Substitutions in an antibody Fv modelled against ribosomal protein uS8

The starting design was an antibody Fv that sat across helices, strands and loops of small ribosomal subunit protein uS8 from Alphaproteobacteria. All structures and outcomes here are computed predictions, untested by experiment. Residues are numbered sequentially along each chain.

Target: MSMSDPLGDMLTRIRNALARKKGKVVTPASKLRARVLDVLQSEGYIRGYNQVDLGDGKSEIEIELKYFEGLAAIREISRVSKPGRRVYVSAKSIPHVANGLGISILSTPKGVMADYEARKQNVGGELLCRVF

Starting design: VH: EVQLQESGPSLVKPSQTLSLTCSVTGDSKTKSHWSWIRKFPGNKLEYMGYITASGATLYHPSLKSRISITRDTSKNQHYLQLSSVTTEDTATYYCANQHDGYWGEGTLVTVSA VL: DIVLTQSPATLSVTPGDSVSLSCRASQSVLPDLHWYQQKSHESPRLLIKYTTELLSGIPSRFSGSGSGTDFTLSINSVETEDFGMYFCQQDNRNRFTFGGGTKLEIK

Predicted starting complex, target first:
Amino acid sequence: MSMSDPLGDMLTRIRNALARKKGKVVTPASKLRARVLDVLQSEGYIRGYNQVDLGDGKSEIEIELKYFEGLAAIREISRVSKPGRRVYVSAKSIPHVANGLGISILSTPKGVMADYEARKQNVGGELLCRVF
Amino acid sequence: EVQLQESGPSLVKPSQTLSLTCSVTGDSKTKSHWSWIRKFPGNKLEYMGYITASGATLYHPSLKSRISITRDTSKNQHYLQLSSVTTEDTATYYCANQHDGYWGEGTLVTVSA
Amino acid sequence: DIVLTQSPATLSVTPGDSVSLSCRASQSVLPDLHWYQQKSHESPRLLIKYTTELLSGIPSRFSGSGSGTDFTLSINSVETEDFGMYFCQQDNRNRFTFGGGTKLEIK
């Protein structure tokens, strides 16, 4: 994943780490990455994350991945809106993921949130990623 | 090697705002969740809420109208404010990162006229 | 709210006994069930996270298990340092709750 899409890079690192059954994965820190991880944690897809200050204004995020009975909590995770091709949806056009078994994560004027929360608050926004 | 220390007044009058500070010292990792938990007389524990590295907060529903958790990352501190206290808010208050098992020593706050 | 019910409230044993402490959840929280020990005048100490994972530095005589809504903390051959309060705690989908605790005391 190119560094022109920092969120996409994080999601690729997560997918690769899950494929190798790793317990943790590291990514550069950013506010958007952390806000997406907050949603992933609250929805039960990861155990959590820590932010580590490296000095010189640089930070990393260490993500603790989640498995249950040997299976990853994240079955699939994919980027939707990309820097070269943004995807926006209205509140009433937010797609469902896996017939409700998964979620989309949106950036909205009211914050980064799951699809069902965006519908409840009647807000649309940028469709960042989907996870199942 | 990570140490958490709660500080603030031990006595607060009813209807006032309880304000506590958690200071974090030691090793370099920034935790993803900084939590406040309280222990009532009789050993009942209540999770009050947390703040994340992104600044997102989550509060226990019963406290939502009265609680505020904030932080100052430059001082490595996070803060609890609980407004409109009553004697039922008398408890030992802990700050914690419970995912990694780091808890402060706790501070007893008594609410009394 | 998800209610965690711990039983028994008090368990009196002799050092060397093996014991099991129960925590029952009002709905499934697997695997997001954690166990704490709190001794007199100390802060809580995390023993087991995610039902079965023993934290570094915790003696191997401690173990955890869970099935459905029933969770167990087991201590094989209790030592004098193990007496104190034990709490279960869950954080499934950010709904944080604690059990009422079990006091493990010397007979």
């Amino acid at each position: 994943m190119s560094m022109s899409d920092p969120l996409g890079d994080m999601l690729t690192r997560i997918r690769n780490a899950l494929a190798r059954k790793k317990g943790k994965v590291v990514t550069p820190a950013s506010k958007l990455r952390a806000r997406v991880l907050d949603v992933l944690q609250s929805e039960g897809y990861i155990r959590g994350y820590n932010q580590v200050d490296l000095g010189d204004g640089k930070s990393e995020i260490e993500i603790e991945l989640k498995y249950f009975e040997g299976l990853a909590a994240i079955r699939e995770i994919s980027r939707v809106s990309k820097p070269g091709r943004r995807v926006y949806v209205s509140a009433k056009s937010i797609p469902h993921v896996a017939n409700g078994l998964g979620i989309s994560i949106l950036s909205t004027p009211k914050g980064v949130m799951a699809d069902y929360e965006a519908r409840k608050q009647n807000v649309g926004g940028e469709l960042l990623c989907r996870v199942f | 090697e990570v140490q958490l220390q709660e500080s603030g007044p031990s006595l607060v009058k009813p209807s006032q705002t309880l304000s506590l500070t958690c200071s974090v010292t030691g090793d370099s990792k920034t935790k993803s969740h900084w939590s406040w938990i309280r222990k009532f007389p009789g050993n009942k524990l209540e999770y009050m809420g947390y703040i994340t590295a992104s600044g997102a907060t989550l509060y226990h529903p019963s406290l939502k109208s009265r609680i505020s958790i904030t932080r100052d990352t430059s001082k490595n501190q996070h803060y609890l404010q609980l407004s409109s206290v009553t004697t039922e808010d008398t408890a030992t208050y802990y700050c914690a990162n419970q995912h990694d098992g780091y808890w402060g020593e706790g501070t007893l706050v008594t609410v009394s006229a | 709210d998800i209610v965690l019910t711990q039983s028994p409230a008090t368990l009196s044993v002799t050092p060397g006994d093996s014991v099991s402490l129960s925590c029952r959840a009002s709905q499934s929280v697997l695997p997001d069930l954690h166990w704490y020990q709190q001794k007199s005048h100390e802060s809580p100490r995390l023993l087991i996270k995610y039902t079965t994972e023993l934290l570094s530095g915790i003696p191997s005589r401690f173990s955890g298990s869970g099935s459905g809504t029933d969770f167990t903390l087991s201590i094989n051959s209790v030592e004098t340092e193990d007496f104190g309060m034990y709490f279960c705690q869950q954080d499934n989908r950010n709904r944080f709750t604690f059990g009422g605790g079990t006091k493990l005391e010397i007979k």

Heavy CDR-H1 lay along the target strand carrying Y49 to V52. Heavy T52 and S54 hydrogen-bonded to target D38, and heavy H33 and H99 to target Q41, both in helix. Light L30 and P31 rested on target loop residue F68. Salt bridges joined light D32, K49, E53 and R93 to target K66, E64, R47 and E43, respectively. Each variant was built on and compared with the reference, the best design so far, initially this one.

(1) Heavy S54T + light E53V made predicted binding much weaker. In CDR-H2, heavy T54 kept the serine's contacts with target A34, R35 and D38. In CDR-L2, valine could not replace the salt bridge to target R47, and light P31 also left target K66. The lost charge pair is a plausible, though not isolated, cause.

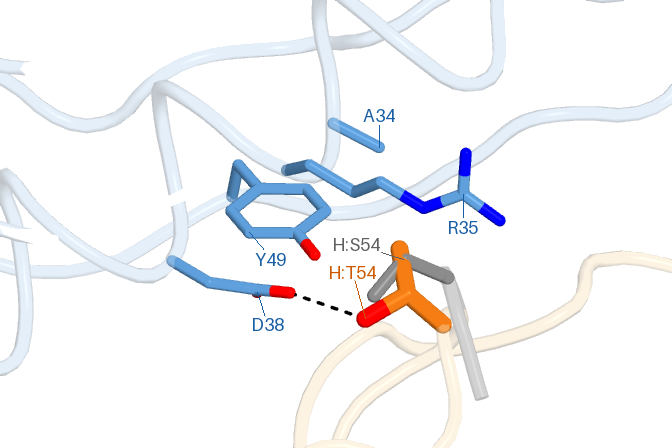
Heavy S54T beside target A34, R35, D38 and Y49, with the old side chain gray, the new one orange and target residues blue. Only one of the repeated predictions is pictured each time, with dashes for its possible hydrogen bonds; the description keeps to bonds found in a majority of the models.

(2) Heavy T30I + heavy S32T + light L30G left predicted binding about the same. In CDR-H1, heavy position 30 stayed peripheral, while T32 kept the hydrogen bond to the target Y49 backbone and added one to target N50. Light G30 gave up most of the leucine's contact with target F68, so gains and losses may have cancelled.

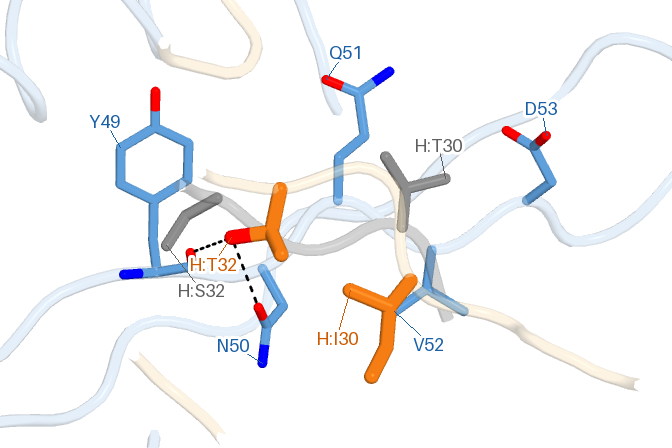
Heavy S32T and T30I with target Y49 to D53.

(3) With light L30V + D32H + N94D, predicted binding was far weaker. Valine still met target F68, but histidine reduced the salt bridge with target K66 to a hydrogen bond and packing. In CDR-L3, D94 withdrew from target S42, perhaps disfavored by the acidic target E43 next door. Light K49 also lost its bridge to target E64.

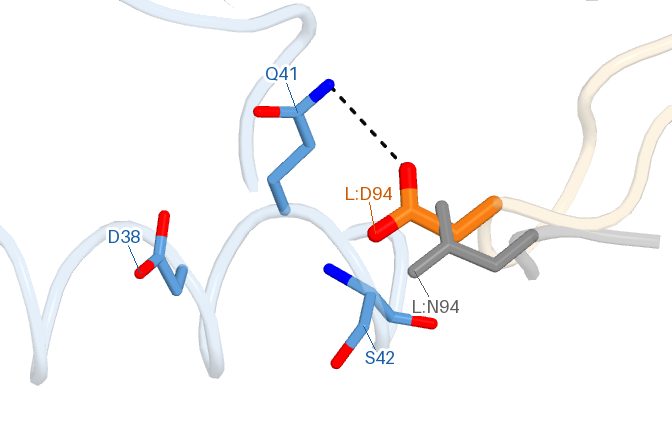
Light N94D near target D38, Q41 and S42.

(4) Heavy S32T + T52S + S54A gave stronger predicted binding and became the reference. Heavy T32 hydrogen-bonded to target N50 instead of Y49, and S52 kept the bond to target D38. Heavy A54 lost target R35 and D38 but stayed against A34, its backbone bonding to target Y49. Heavy K29 and K31 gained backbone-to-backbone bonds with target D53 and Q51. Smaller CDR-H2 side chains may have let both loops settle against the strand.

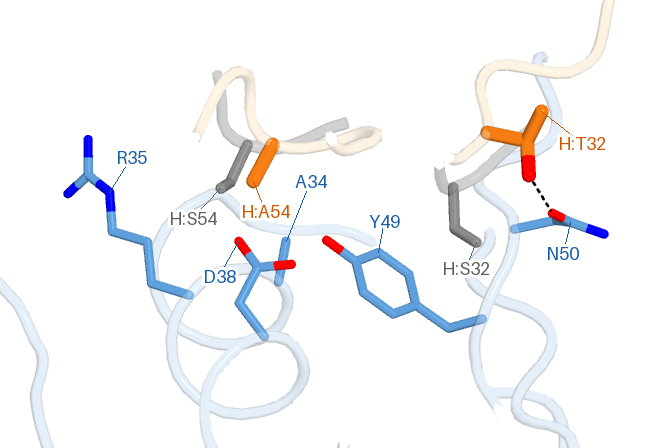
Heavy S54A and S32T with target A34, R35, D38, Y49 and N50.

(5) Heavy S52M + light L30M + light P31I weakened predicted binding. Methionine at heavy 52 spread over target D38, Q41 and S42 without the serine's hydrogen bond, and heavy H33 lost its bond to target Q41. Both light residues met target F68, but I31 missed K66. New heavy backbone bonds to target D38 apparently did not compensate.

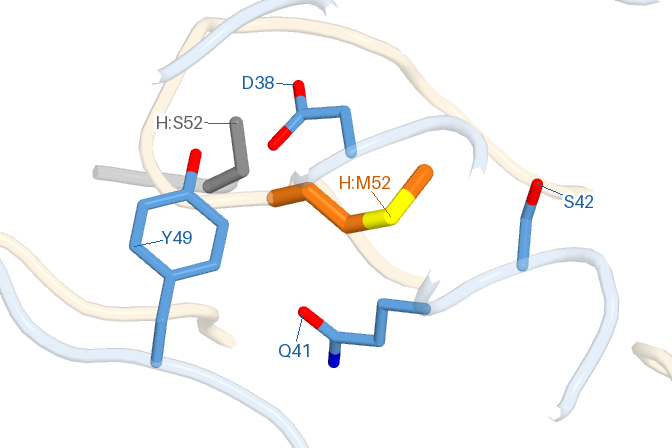
Heavy S52M with target D38, Q41, S42 and Y49.

(6) For light L30V + Y50W, predicted binding was essentially unchanged. Valine preserved the contact with target F68, and the larger ring in CDR-L2 extended from target R47 to K66. Aromatic faces suit such long cationic side chains, but the added surface brought no evident benefit.

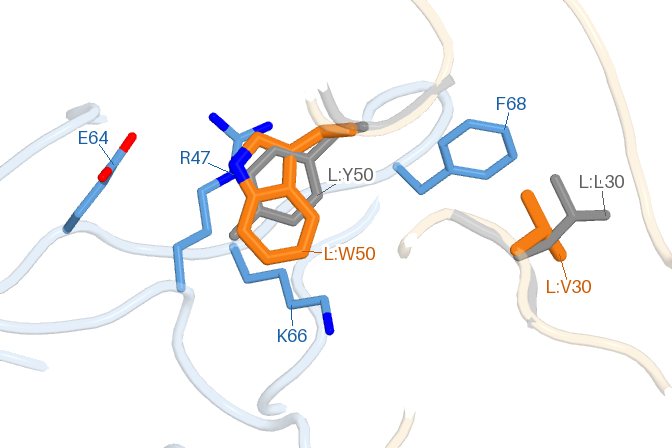
Light Y50W and L30V with target R47, E64, K66 and F68.

(7) Light L30G + P31H + E53Y resulted in much weaker predicted binding. Glycine only grazed target F68, while histidine met F68 but not K66. Tyrosine found no lasting partner in place of the bridge to target R47. Since L30G had been tolerated in variant 2, the other substitutions were likelier causes.

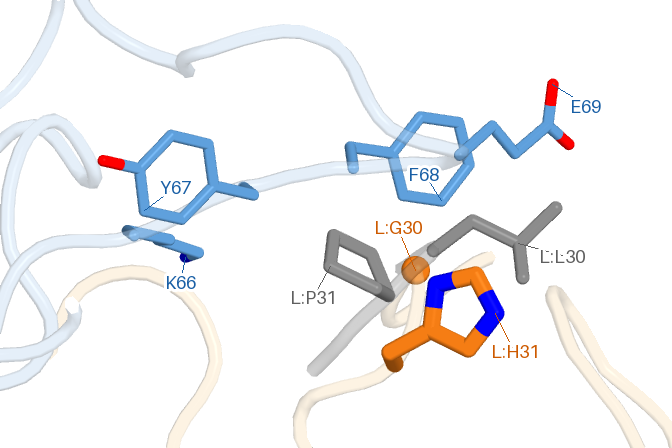
Light P31H and L30G beside target K66 to E69.

(8) After heavy A54Y + light R93N, predicted binding fell sharply. The tyrosine reached target K31 and A34, but the backbone bond to target Y49 disappeared, as did heavy A53's contact there. Neutral light N93 gave up the salt bridge to target E43. Either crowding beside the helix or the missing charge could have been responsible.

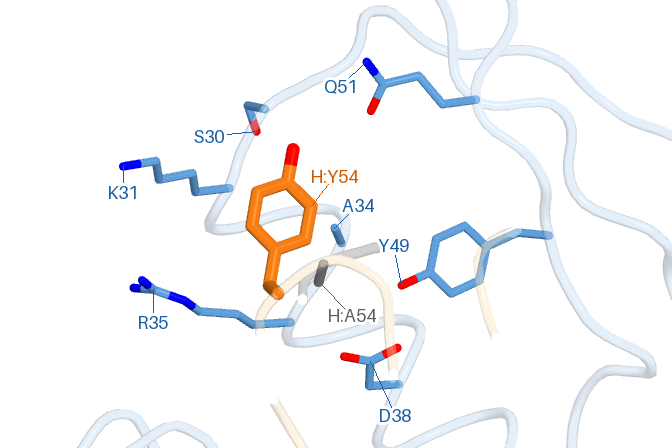
Heavy A54Y with target S30, K31, A34, R35, D38, Y49 and Q51.

(9) Light L30N + D32Q + Y50N also produced far weaker predicted binding. Light N30 and N50 still touched target F68 and R47, respectively, and Q32 replaced the salt bridge to target K66 with a hydrogen bond. Light P31 lost both target K66 and F68. Small polar groups probably covered this patch less well than leucine and tyrosine.

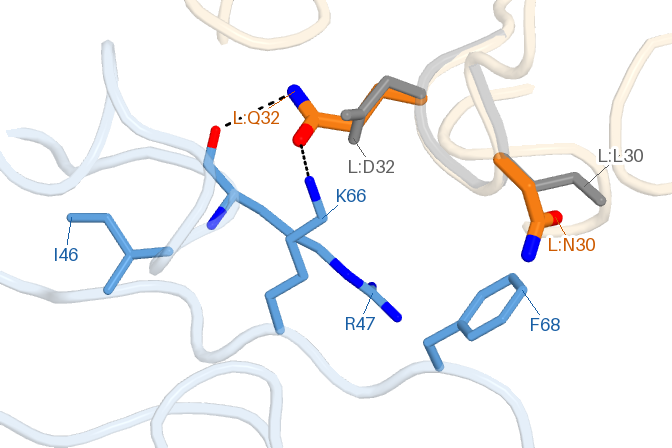
Light D32Q and L30N with target I46, R47, K66 and F68, the old binder laid onto the new pose.

(10) Heavy S52N + light D32N left predicted binding much weaker. The asparagines hydrogen-bonded to the same partners as before, target D38 and K66, though the latter pairing was no longer ionic. Heavy T30 left target N50, and heavy A54 lost its backbone bond to target Y49. These modest shifts did not clearly explain so large a drop.

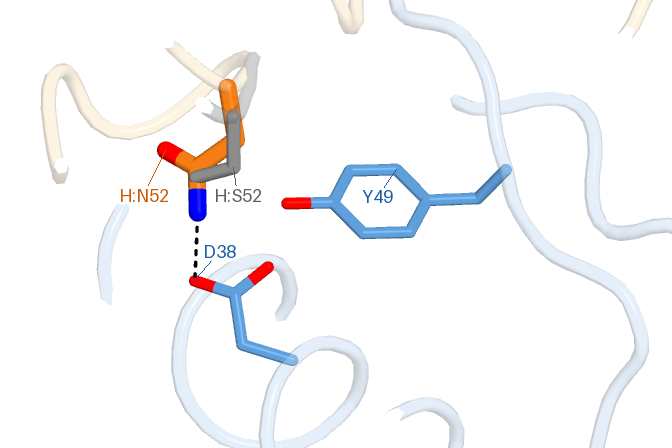
Heavy S52N near target D38 and Y49.

(11) Light P31F + D32N yielded predicted binding comparable to the reference. Light N32 again traded the salt bridge with target K66 for a hydrogen bond, while phenylalanine added target Y67 to the proline's contacts with K66 and F68. Either that packing offset the lost charge, or heavy S52N had been the main liability in variant 10.

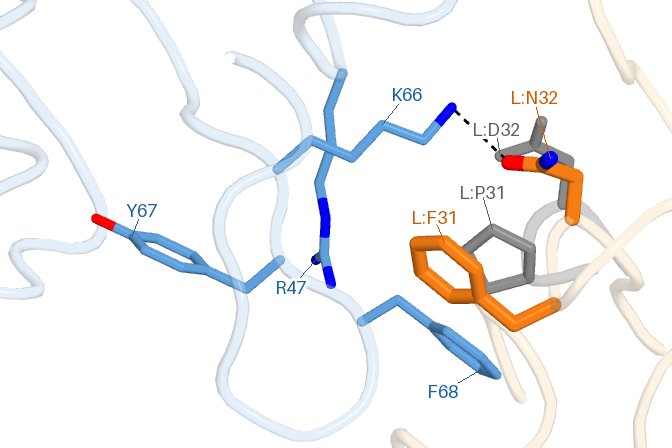
Light P31F and D32N with target R47, K66, Y67 and F68.

(12) With light L30F + E53N, predicted binding weakened greatly. Phenylalanine lay against target F68 as leucine had, but asparagine scarcely reached target R47. Light Y50 gained a bond to that arginine's backbone, apparently a poor replacement for the salt bridge. As in variants 1 and 7, a large drop accompanied loss of the glutamate.

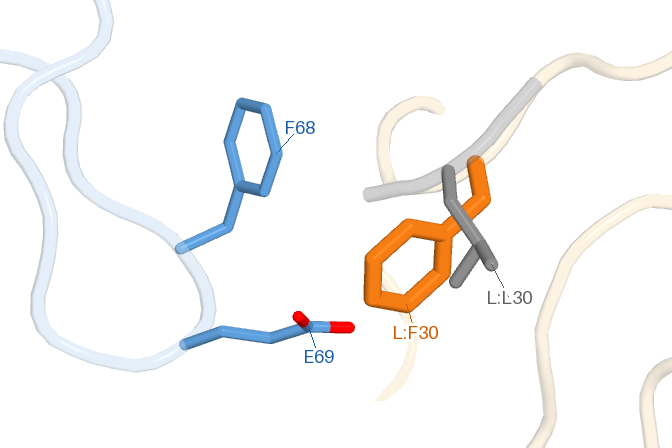
Light L30F beside target F68 and E69.

(13) Heavy K29Y + light N94S made little difference to predicted binding. Heavy position 29 lost its backbone bond to target D53, and CDR-H1 rearranged, with heavy T30 replacing K31 as the partner of target Q51. Light S94 stayed against target S42 and bonded to its backbone. The exchanges appeared roughly equivalent.

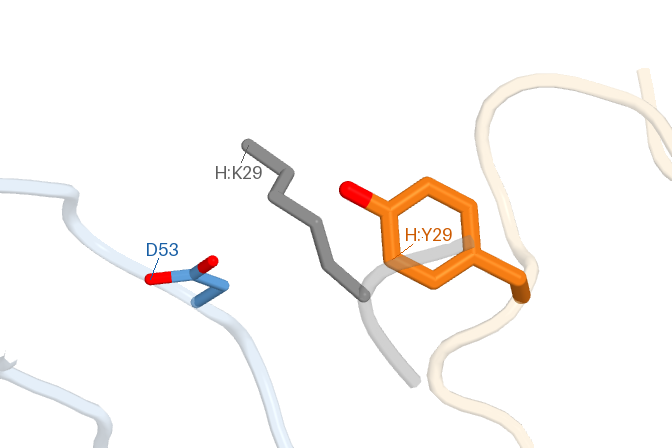
Heavy K29Y near target D53, the old binder laid onto the new pose.

(14) Heavy A56T + light L30R held predicted binding about level. In CDR-H2, threonine hydrogen-bonded to target D38, which alanine had hardly reached. Arginine kept the contact with target F68 and added a salt bridge to target E69. Such polar gains may only have repaid the cost of displacing water.

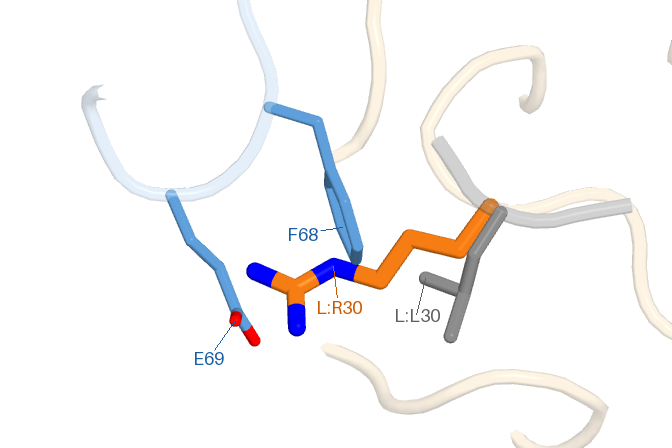
Light L30R with target F68 and E69.

(15) Heavy A53V + A56Y strengthened predicted binding and became the reference. Valine extended the alanine's contact with target Y49 to Q51, tyrosine lay against target D38, and light N94 gained a bond to target S42. Fuller packing against strand and helix presumably outweighed the loss of heavy A54's backbone bond to target Y49.

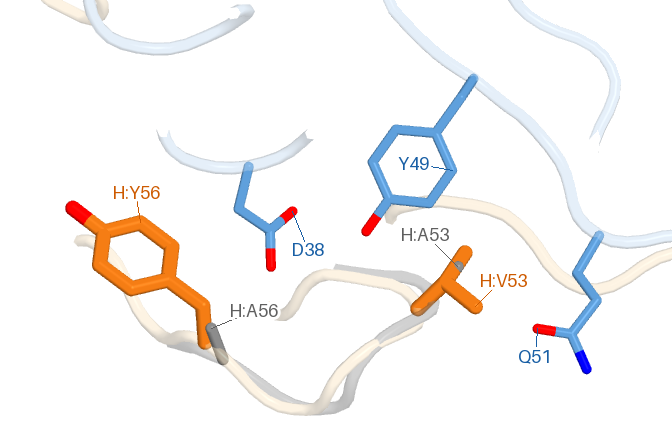
Heavy A53V and A56Y with target D38, Y49 and Q51.

(16) Heavy V53I + light D32F made predicted binding far weaker. The complex could not be modelled reliably, so no contacts could account for this. Isoleucine may have overfilled the space by target Y49 and Q51, or phenylalanine may have deprived target K66 of a polar partner.

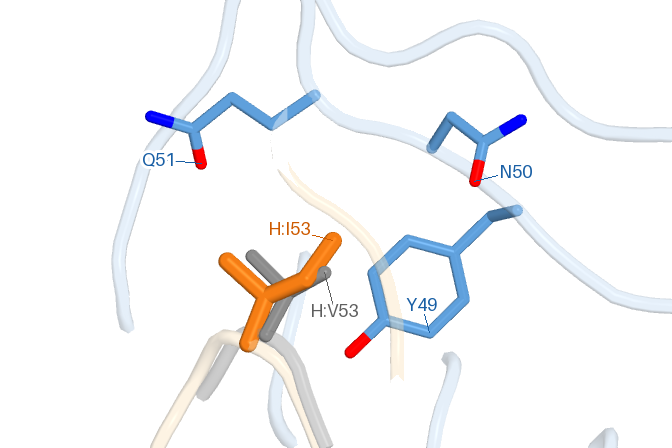
Heavy V53I near target Y49, N50 and Q51.

Variant 15 was the best design overall, with a confidently modelled interface and much stronger predicted binding than the start. It carried heavy S32T + T52S + A53V + S54A + A56Y and an unchanged light chain.

Final design: VH: EVQLQESGPSLVKPSQTLSLTCSVTGDSKTKTHWSWIRKFPGNKLEYMGYISVAGYTLYHPSLKSRISITRDTSKNQHYLQLSSVTTEDTATYYCANQHDGYWGEGTLVTVSA VL: DIVLTQSPATLSVTPGDSVSLSCRASQSVLPDLHWYQQKSHESPRLLIKYTTELLSGIPSRFSGSGSGTDFTLSINSVETEDFGMYFCQQDNRNRFTFGGGTKLEIK

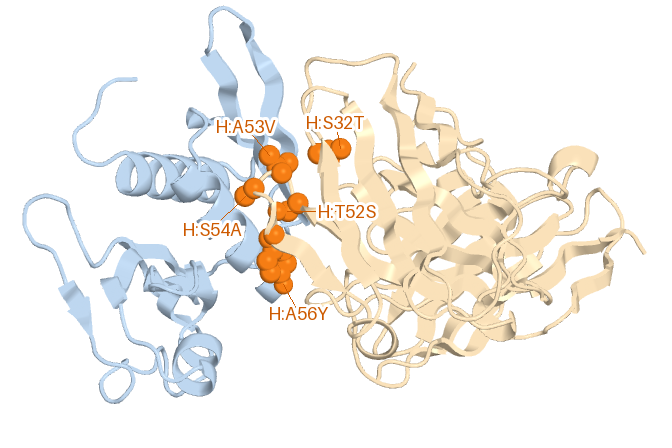
The whole final complex, with the target pale blue, the binder pale orange and side chains that differ from the start as orange spheres.

Because substitutions always came in groups, the preferences at single positions are inferred. In the heavy chain, the predictions favor a CDR-H1 backbone paired with the target strand, threonine at 32 for target N50, and histidine at 33 for Q41. In CDR-H2 they favor a small hydroxyl at 52 for target D38, alanine at 54 against A34, valine at 53 over Y49 and Q51, and tyrosine at 56 over D38. Larger residues at heavy 52 or 54 appeared only in variants predicted to bind more weakly.

In the light chain, the predictions favor keeping E53 opposite target R47, R93 opposite E43 and K49 opposite E64. They also favor aspartate at 32 for target K66 (asparagine sufficed alongside light F31), proline or phenylalanine at 31 against K66 and F68, an aromatic ring at 50 over R47, and a neutral polar residue at 94 beside S42. Light 30 tolerated varied side chains. The changes they most disfavor are removing the charge at light 53 and adding bulk at heavy 52 or 54.